Side-chain swaps in a minibinder against a Bacillales four helix bundle protein

The target was a four helix bundle protein from Bacillales.

Target sequence: MWVPDFRKNALYQRSLDLAHEVYRTVEEDGENIEETEAIQLRKRVVRITKKITHAIVQQNIKMKFKSLNEAKLELELLLKQVYKLCDKKRIDEFNGFNIDYYADQVIKLTNHYFGKYRKEKPSCKD

Starting binder sequence: MSPERSYMQAEAFADYLDRTLPLGAEYRRLRRAGDGEGAARVASLTAQIKAEFNQYIFDLFALS

Computed backbone of the complex, before any changes:
Amino acid sequence: MWVPDFRKNALYQRSLDLAHEVYRTVEEDGENIEETEAIQLRKRVVRITKKITHAIVQQNIKMKFKSLNEAKLELELLLKQVYKLCDKKRIDEFNGFNIDYYADQVIKLTNHYFGKYRKEKPSCKD
Amino acid sequence: MSPERSYMQAEAFADYLDRTLPLGAEYRRLRRAGDGEGAARVASLTAQIKAEFNQYIFDLFALS
């Protein structure tokens, strides 16, 4: 079965960096974060990476856009959760800033790949 | 999408993160200590683990 080599894809790689940063933050600030919230943060970044992988390997353009949209929504939910935890002093402000930085990079790459995949449509003038 | 494949992807990703977080900390410690050879070995090990993880995920999709 043919699968695109997503291992070299910038969006995929940056999503791994984001997940690593969230996992690091949960470990470092863990004594201040409720266990259920820590589990939710970890699961959320895994879902984001999963949606991005699915978007890349999916052959159907509509399904690619659906997966990218779902990843983008999860990214926004991640940031809302992180901002709330920072406001409550459960996550160190510097760690919250770092997560925001990486999430913003993933969002920008997601928007870039929206444009790229739209141009790859077979019925497009190209 | 197979529920089993989705579960396996999520579990592999969690394992990858759990394995590489301590290596990141060790790398920074070795860099601060001026141990460039040690830092290079840790970076090489980290890259190997990442390559194995990425290959596993790739195979998970390619082999159905």

All structures and effects on binding here were computed from a model's assessment of the interface, not measured.

The first round tried Phe58→Lys in the binder's second helix, and predicted affinity decreased. The phenylalanine had rested against the target's Val3, Asp5 and Phe6, whereas the lysine variant could not be placed reliably. Trading a ring for a positive charge may have suited that patch poorly. The starting design was kept.

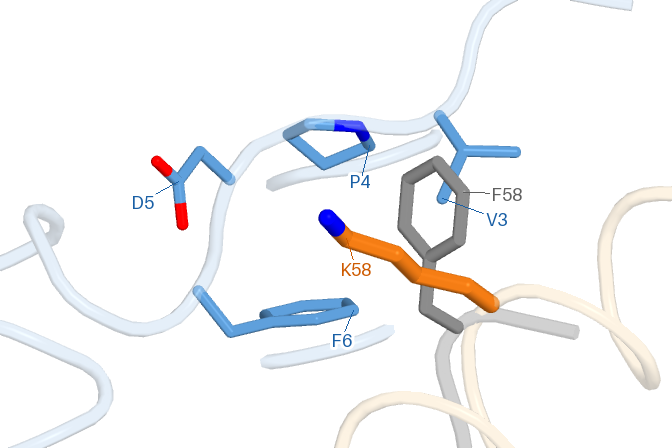
Phe58→Lys on the binder, with the old side chain in gray, the new one in orange and target residues Val3, Pro4, Asp5 and Phe6 in blue. Here and below, any dashes link polar atoms that lie close in one sampled model; some don't hold up in repeat predictions, and the text doesn't count them.

Round two combined Ala10→Leu in the first helix with Phe58→Ile, and the pair ranked lower than the start. Ala10 had only grazed the target's Val46, while Phe58 had covered the patch around target Phe6. The model gave no dependable arrangement for this complex, so neither swap could be singled out, and both were dropped.

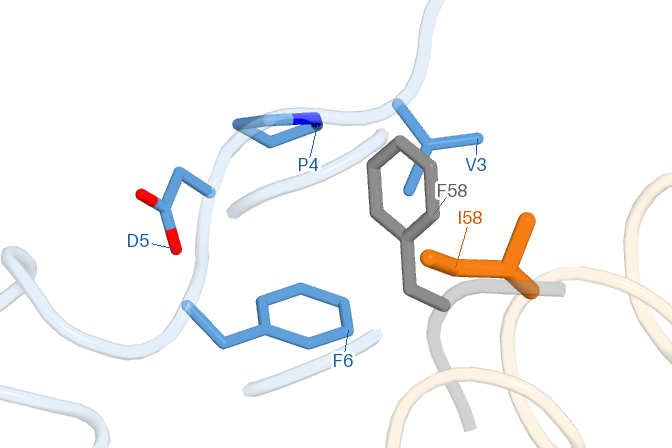
The binder's Phe58→Ile swap beside target Val3, Pro4, Asp5 and Phe6.

In round three, Ala10→Asp was predicted to strengthen binding greatly. Where alanine had hardly reached the target, aspartate lay against target Val46 and formed a salt bridge with target Lys50. The binder's Ser6 gained a backbone hydrogen bond to that same lysine, although its Phe61 lost touch with target Val3. Pairing a short acidic side chain with the exposed positive charge probably drove the gain. This became the best design so far.

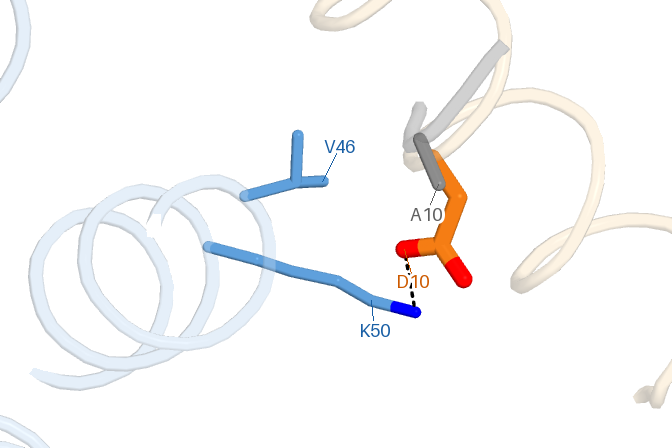
Ala10→Asp on the binder, shown with target Val46 and Lys50.

Round four made Ile57→Val in the second helix, which was expected to reduce affinity and was not kept. Both side chains touched the target's Phe6, so the contacts offered no clear explanation. Valine is one carbon smaller and may simply have covered the ring less well.

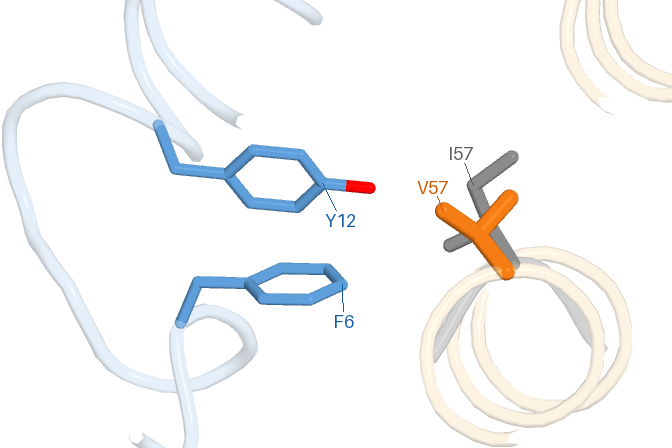
The binder's Ile57→Val swap near target Phe6 and Tyr12.

Phe13→Tyr, in round five, ranked lower than the best design so far. From the first helix, Phe13 had nestled among the target's Tyr12, Leu16, Val46, Thr49 and Lys50. Tyrosine added a hydrogen bond to target Thr53 but lost the Tyr12 contact, and the binder's Gln9 lost its hydrogen bond to target His54. The new bond apparently did not repay the cost of fitting a hydroxyl into a largely nonpolar site, and phenylalanine stayed.

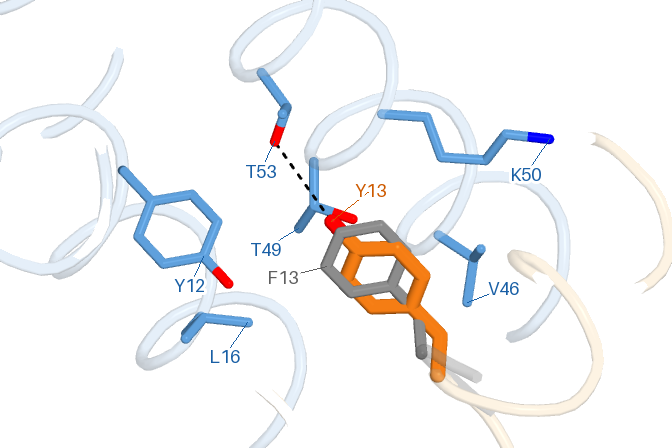
Phe13→Tyr on the binder among target Tyr12, Leu16, Val46, Thr49, Lys50 and Thr53.

With Asn54→Glu in round six, predicted affinity increased. This second-helix asparagine had touched target Arg7 and hydrogen-bonded to target Tyr12. Glutamate did both and also lay against target Phe6 and Tyr12. Elsewhere, the binder's Tyr16 picked up target Leu16 and His20, while its Phe53 let go of Leu16. Longer reach and a negative charge near the arginine plausibly helped, though no salt bridge appeared. Glu54 was carried forward with Asp10.

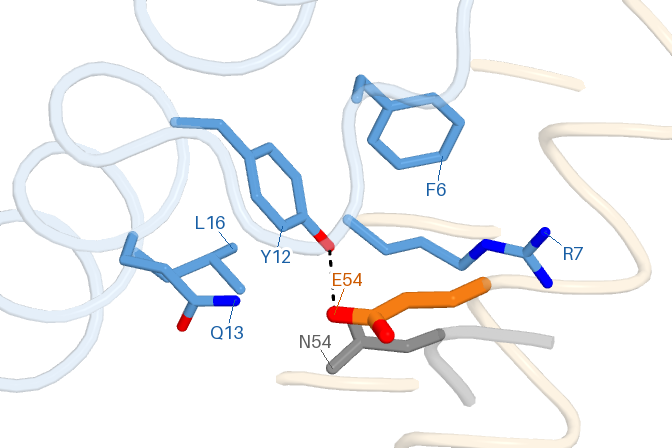
The binder's Asn54→Glu swap with target Phe6, Arg7, Tyr12, Gln13 and Leu16.

Round seven tested Lys50→Met in the binder's second helix, and it was predicted to destabilize the complex severely. The lysine had hydrogen-bonded to target Gln13, but methionine found no lasting partner, and the bond from binder Gln55 to target Arg7 also disappeared. Methionine offers similar length without a hydrogen-bond donor, suggesting that the lysine's polar tip was what mattered. The swap was discarded.

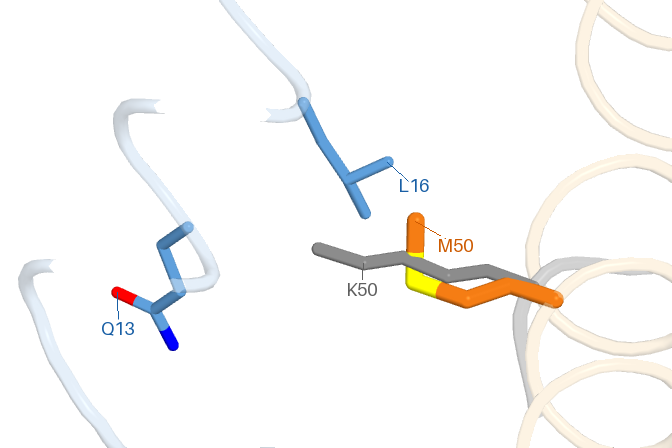
Lys50→Met on the binder, opposite target Gln13 and Leu16.

In round eight, Ala14→Leu in the first helix was predicted to weaken binding. Alanine had just brushed target Tyr23 and Val46. Leucine made fuller contact with Val46, but the binder's Asp10, one turn away, stopped packing against target Val46 and Lys50. The larger side chain may have crowded a useful neighbor, and alanine was retained.

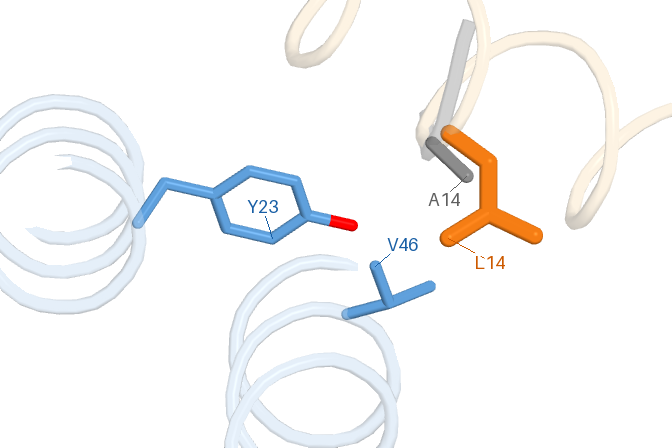
The binder's Ala14→Leu swap next to target Tyr23 and Val46.

Round nine's Phe58→Asp left predicted affinity about the same. The ring had been touching target Val3 and Phe6. Aspartate gave up Val3, kept Phe6 and formed a salt bridge with target Arg7, to which binder Glu54 also gained a backbone hydrogen bond. The polar gains seemed to offset the lost nonpolar contact, and the best design so far kept Phe58.

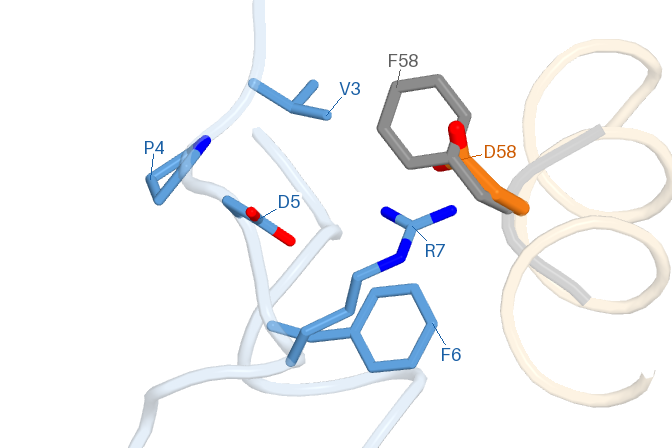
Phe58→Asp on the binder, alongside the target stretch from Val3 to Arg7.

Predicted affinity decreased with Asp10→Trp in round ten. Tryptophan leaned on target Lys43 and Val46 but could not replace the salt bridge to target Lys50, and binder Phe13 lost its contact with Val46. Charge pairing appeared to be worth more than bulk here, and Asp10 remained.

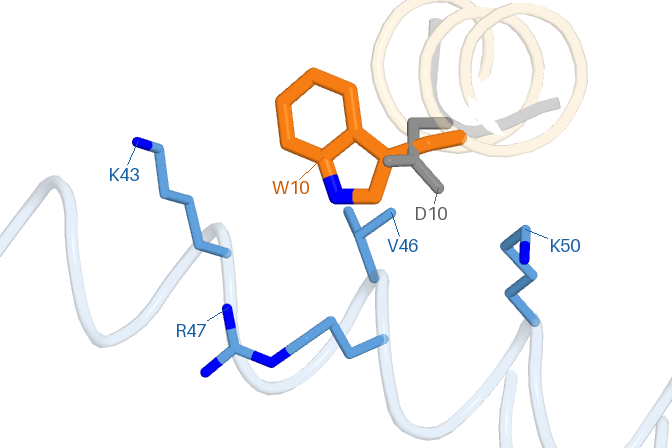
The binder's Asp10→Trp swap with target Lys43, Val46, Arg47 and Lys50.

Round eleven paired Leu21→Arg in the first helix with Phe58→Leu, and the result ranked lower. Leu21 had lain across target Tyr23, Arg24 and Glu27, whereas arginine formed a salt bridge with Glu27 and lost Arg24. Leu58 kept target Phe6 and exchanged Val3 for Arg7. The hydrogen bond to target His20 also passed from binder Thr20 to binder Tyr16. This round alone could not assign the loss to either swap, and neither was kept.

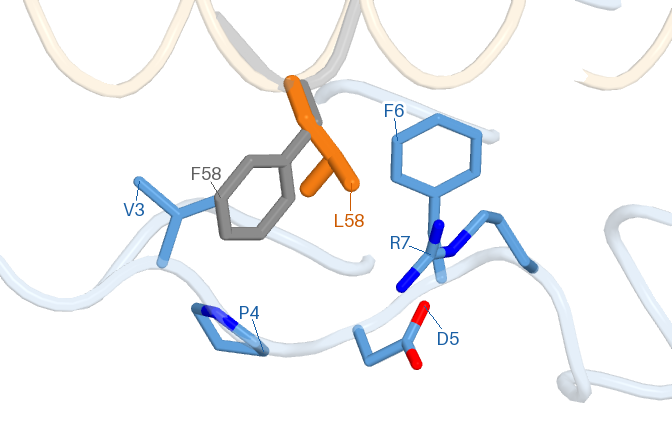
Phe58→Leu on the binder, near target Val3, Phe6 and Arg7.

Phe13→Asn, in round twelve, was expected to reduce affinity. Asparagine held on to target Val46 but lost the ring's contacts with target Leu16, Thr49 and Lys50. The binder's Tyr16 also came away from the target, and its Glu54 switched hydrogen-bond partners from target Tyr12 to Gln13. A small polar residue probably left this hydrophobic site underfilled. The swap was set aside.

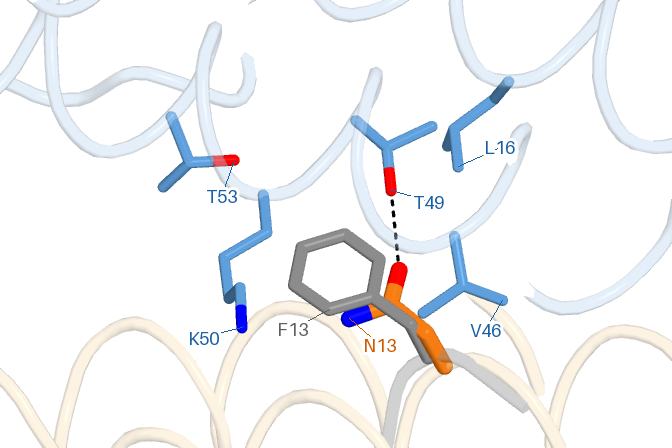
The binder's Phe13→Asn swap among target Leu16, Val46, Thr49, Lys50 and Thr53.

Round thirteen introduced Leu17→His and Glu54→Gln together, and predicted affinity decreased sharply. In the first helix, Leu17 had touched target Ala19, His20 and Tyr23, of which histidine kept only Tyr23. Gln54 lost target Phe6, gained Leu16 and hydrogen-bonded to Gln13 instead of Tyr12. A salt bridge appeared between binder Lys50 and target Asp17, while binder Asp10 lost its packing. Poorer nonpolar fit and the missing negative charge could each have contributed, and both swaps were dropped.

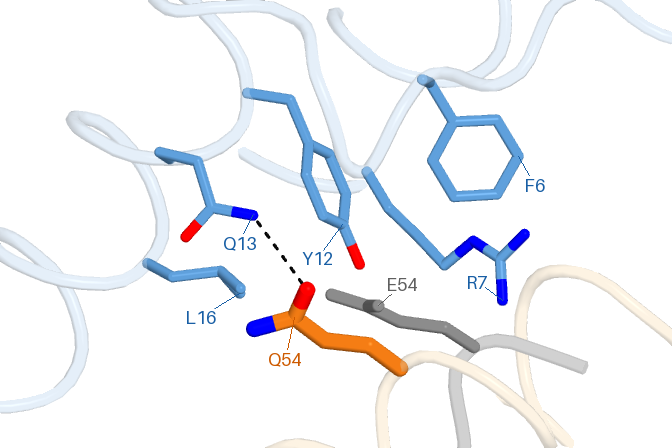
Glu54→Gln on the binder, with target Phe6, Arg7, Tyr12, Gln13 and Leu16.

In round fourteen, Phe58→Leu alone ranked about level with the best design so far and was not adopted. Leucine preserved the contacts with target Val3 and Phe6 and added Arg7, although binder Gln55 lost its hydrogen bond to that arginine. An aromatic ring thus seemed dispensable here, which pointed to Leu21→Arg as the likelier liability in round eleven.

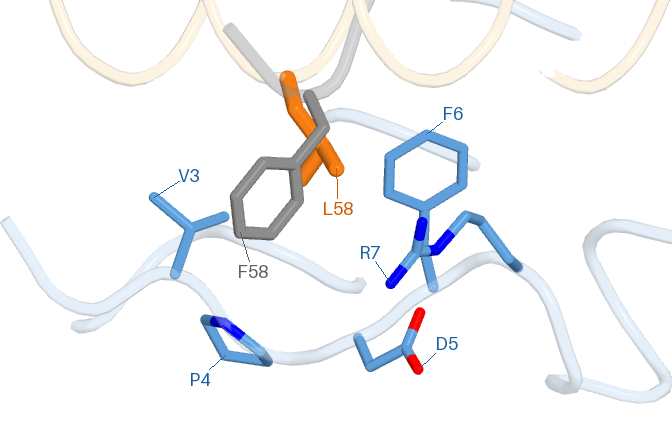
The binder's Phe58→Leu swap beside target residues Val3 through Arg7.

Glu54→Arg was predicted to weaken binding drastically in round fifteen. Glutamate had sat against target Phe6, Arg7 and Tyr12, but the arginine variant's placement was too uncertain to read contacts from. Repulsion from target Arg7 was a reasonable guess at the cause, and Glu54 stayed.

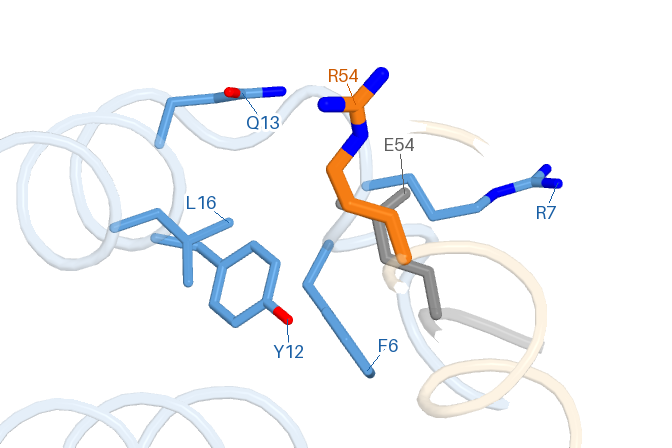
Glu54→Arg on the binder, near target Phe6, Arg7 and Tyr12.

Round sixteen tried Phe53→Asn in the second helix, which ranked far lower and was rejected. Phe53 had only skimmed target Tyr12, and asparagine made no persistent contact, so direct interactions did not explain the size of the drop. Binder Phe13 shifted from target Val46 toward Tyr12 and Thr53, hinting that the ring at 53 might have supported the binder's own packing.

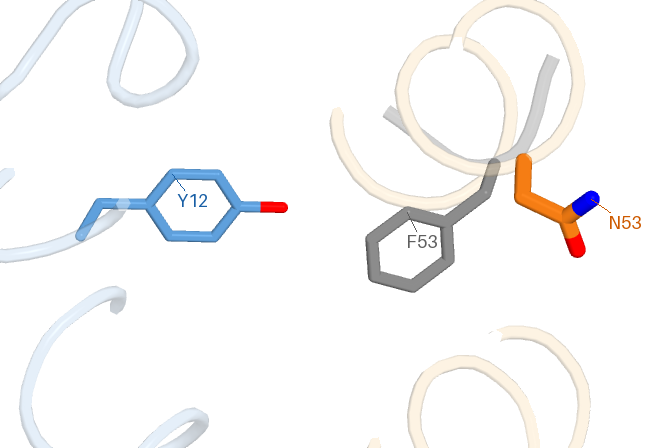
The binder's Phe53→Asn swap with target Tyr12.

In round seventeen, Leu17→Ile was predicted to destabilize the complex. Isoleucine retained target His20 and Tyr23 but missed Ala19, and binder Asp10 no longer rested against target Val46 and Lys50. Because the two side chains are isomers, shape was the likely cause, with isoleucine branching closer to the backbone. Leucine was kept.

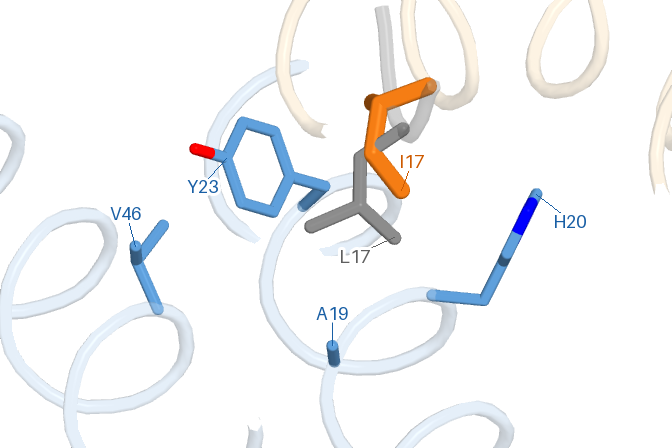
Leu17→Ile on the binder, facing target Ala19, His20, Tyr23 and Val46.

Round eighteen combined Phe13→Ile with Phe61→Tyr, and the pair was expected to enhance affinity. Ile13 kept target Val46, Thr49 and Lys50 but gave up Leu16, which binder Phe53 now touched. Near the end of the second helix, Tyr61 preserved the ring's contacts with target Val3, Thr53, His54 and Val57 and added a hydrogen bond to His54. Either the repacking or the new bond could have helped, as neither swap was tested alone. Both were kept.

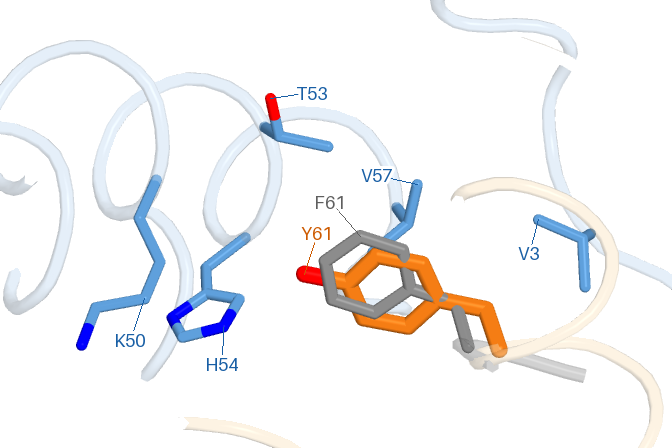
The binder's Phe61→Tyr swap with target Val3, Lys50, Thr53, His54 and Val57.

That design was the best overall. It carried Ala10→Asp, Phe13→Ile, Asn54→Glu and Phe61→Tyr, ranked far higher than the start and had a confidently predicted interface.

Final binder sequence: MSPERSYMQDEAIADYLDRTLPLGAEYRRLRRAGDGEGAARVASLTAQIKAEFEQYIFDLYALS

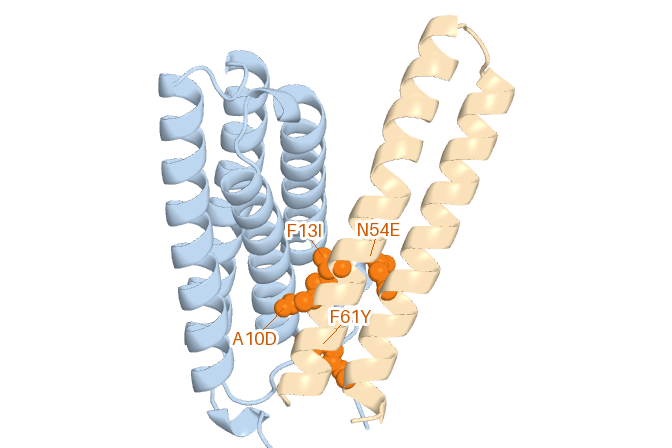
The whole final complex, with the target in pale blue, the binder in pale orange and the side chains that differ from the start as orange spheres.

Against this target, the predictions favored a nonpolar center flanked by well-matched polar groups. On the binder's first helix, that meant aspartate at 10 for target Lys50, a hydrophobic residue at 13 against target Val46 and Thr49, and leucine at 17 against target Ala19, His20 and Tyr23. Alanine was preferred at 14, and probably leucine at 21. On the second helix, they favored lysine at 50 for target Gln13, phenylalanine at 53, glutamate at 54 beside target Arg7 and Tyr12, and isoleucine at 57 on target Phe6. Tyrosine at 61, bonded to target His54, did well in company with binder Ile13. Binder position 58 was more forgiving, taking phenylalanine, leucine or aspartate about equally.

The binder changes that the predictions argued against were positive charge at 54 or 58, bulk at 10 or 14, polar groups at 13 or 53, loss of the lysine's amine at 50, and even modest reshaping at 17 or 57. A new contact was often not enough to improve predicted binding when it came at the expense of existing ones.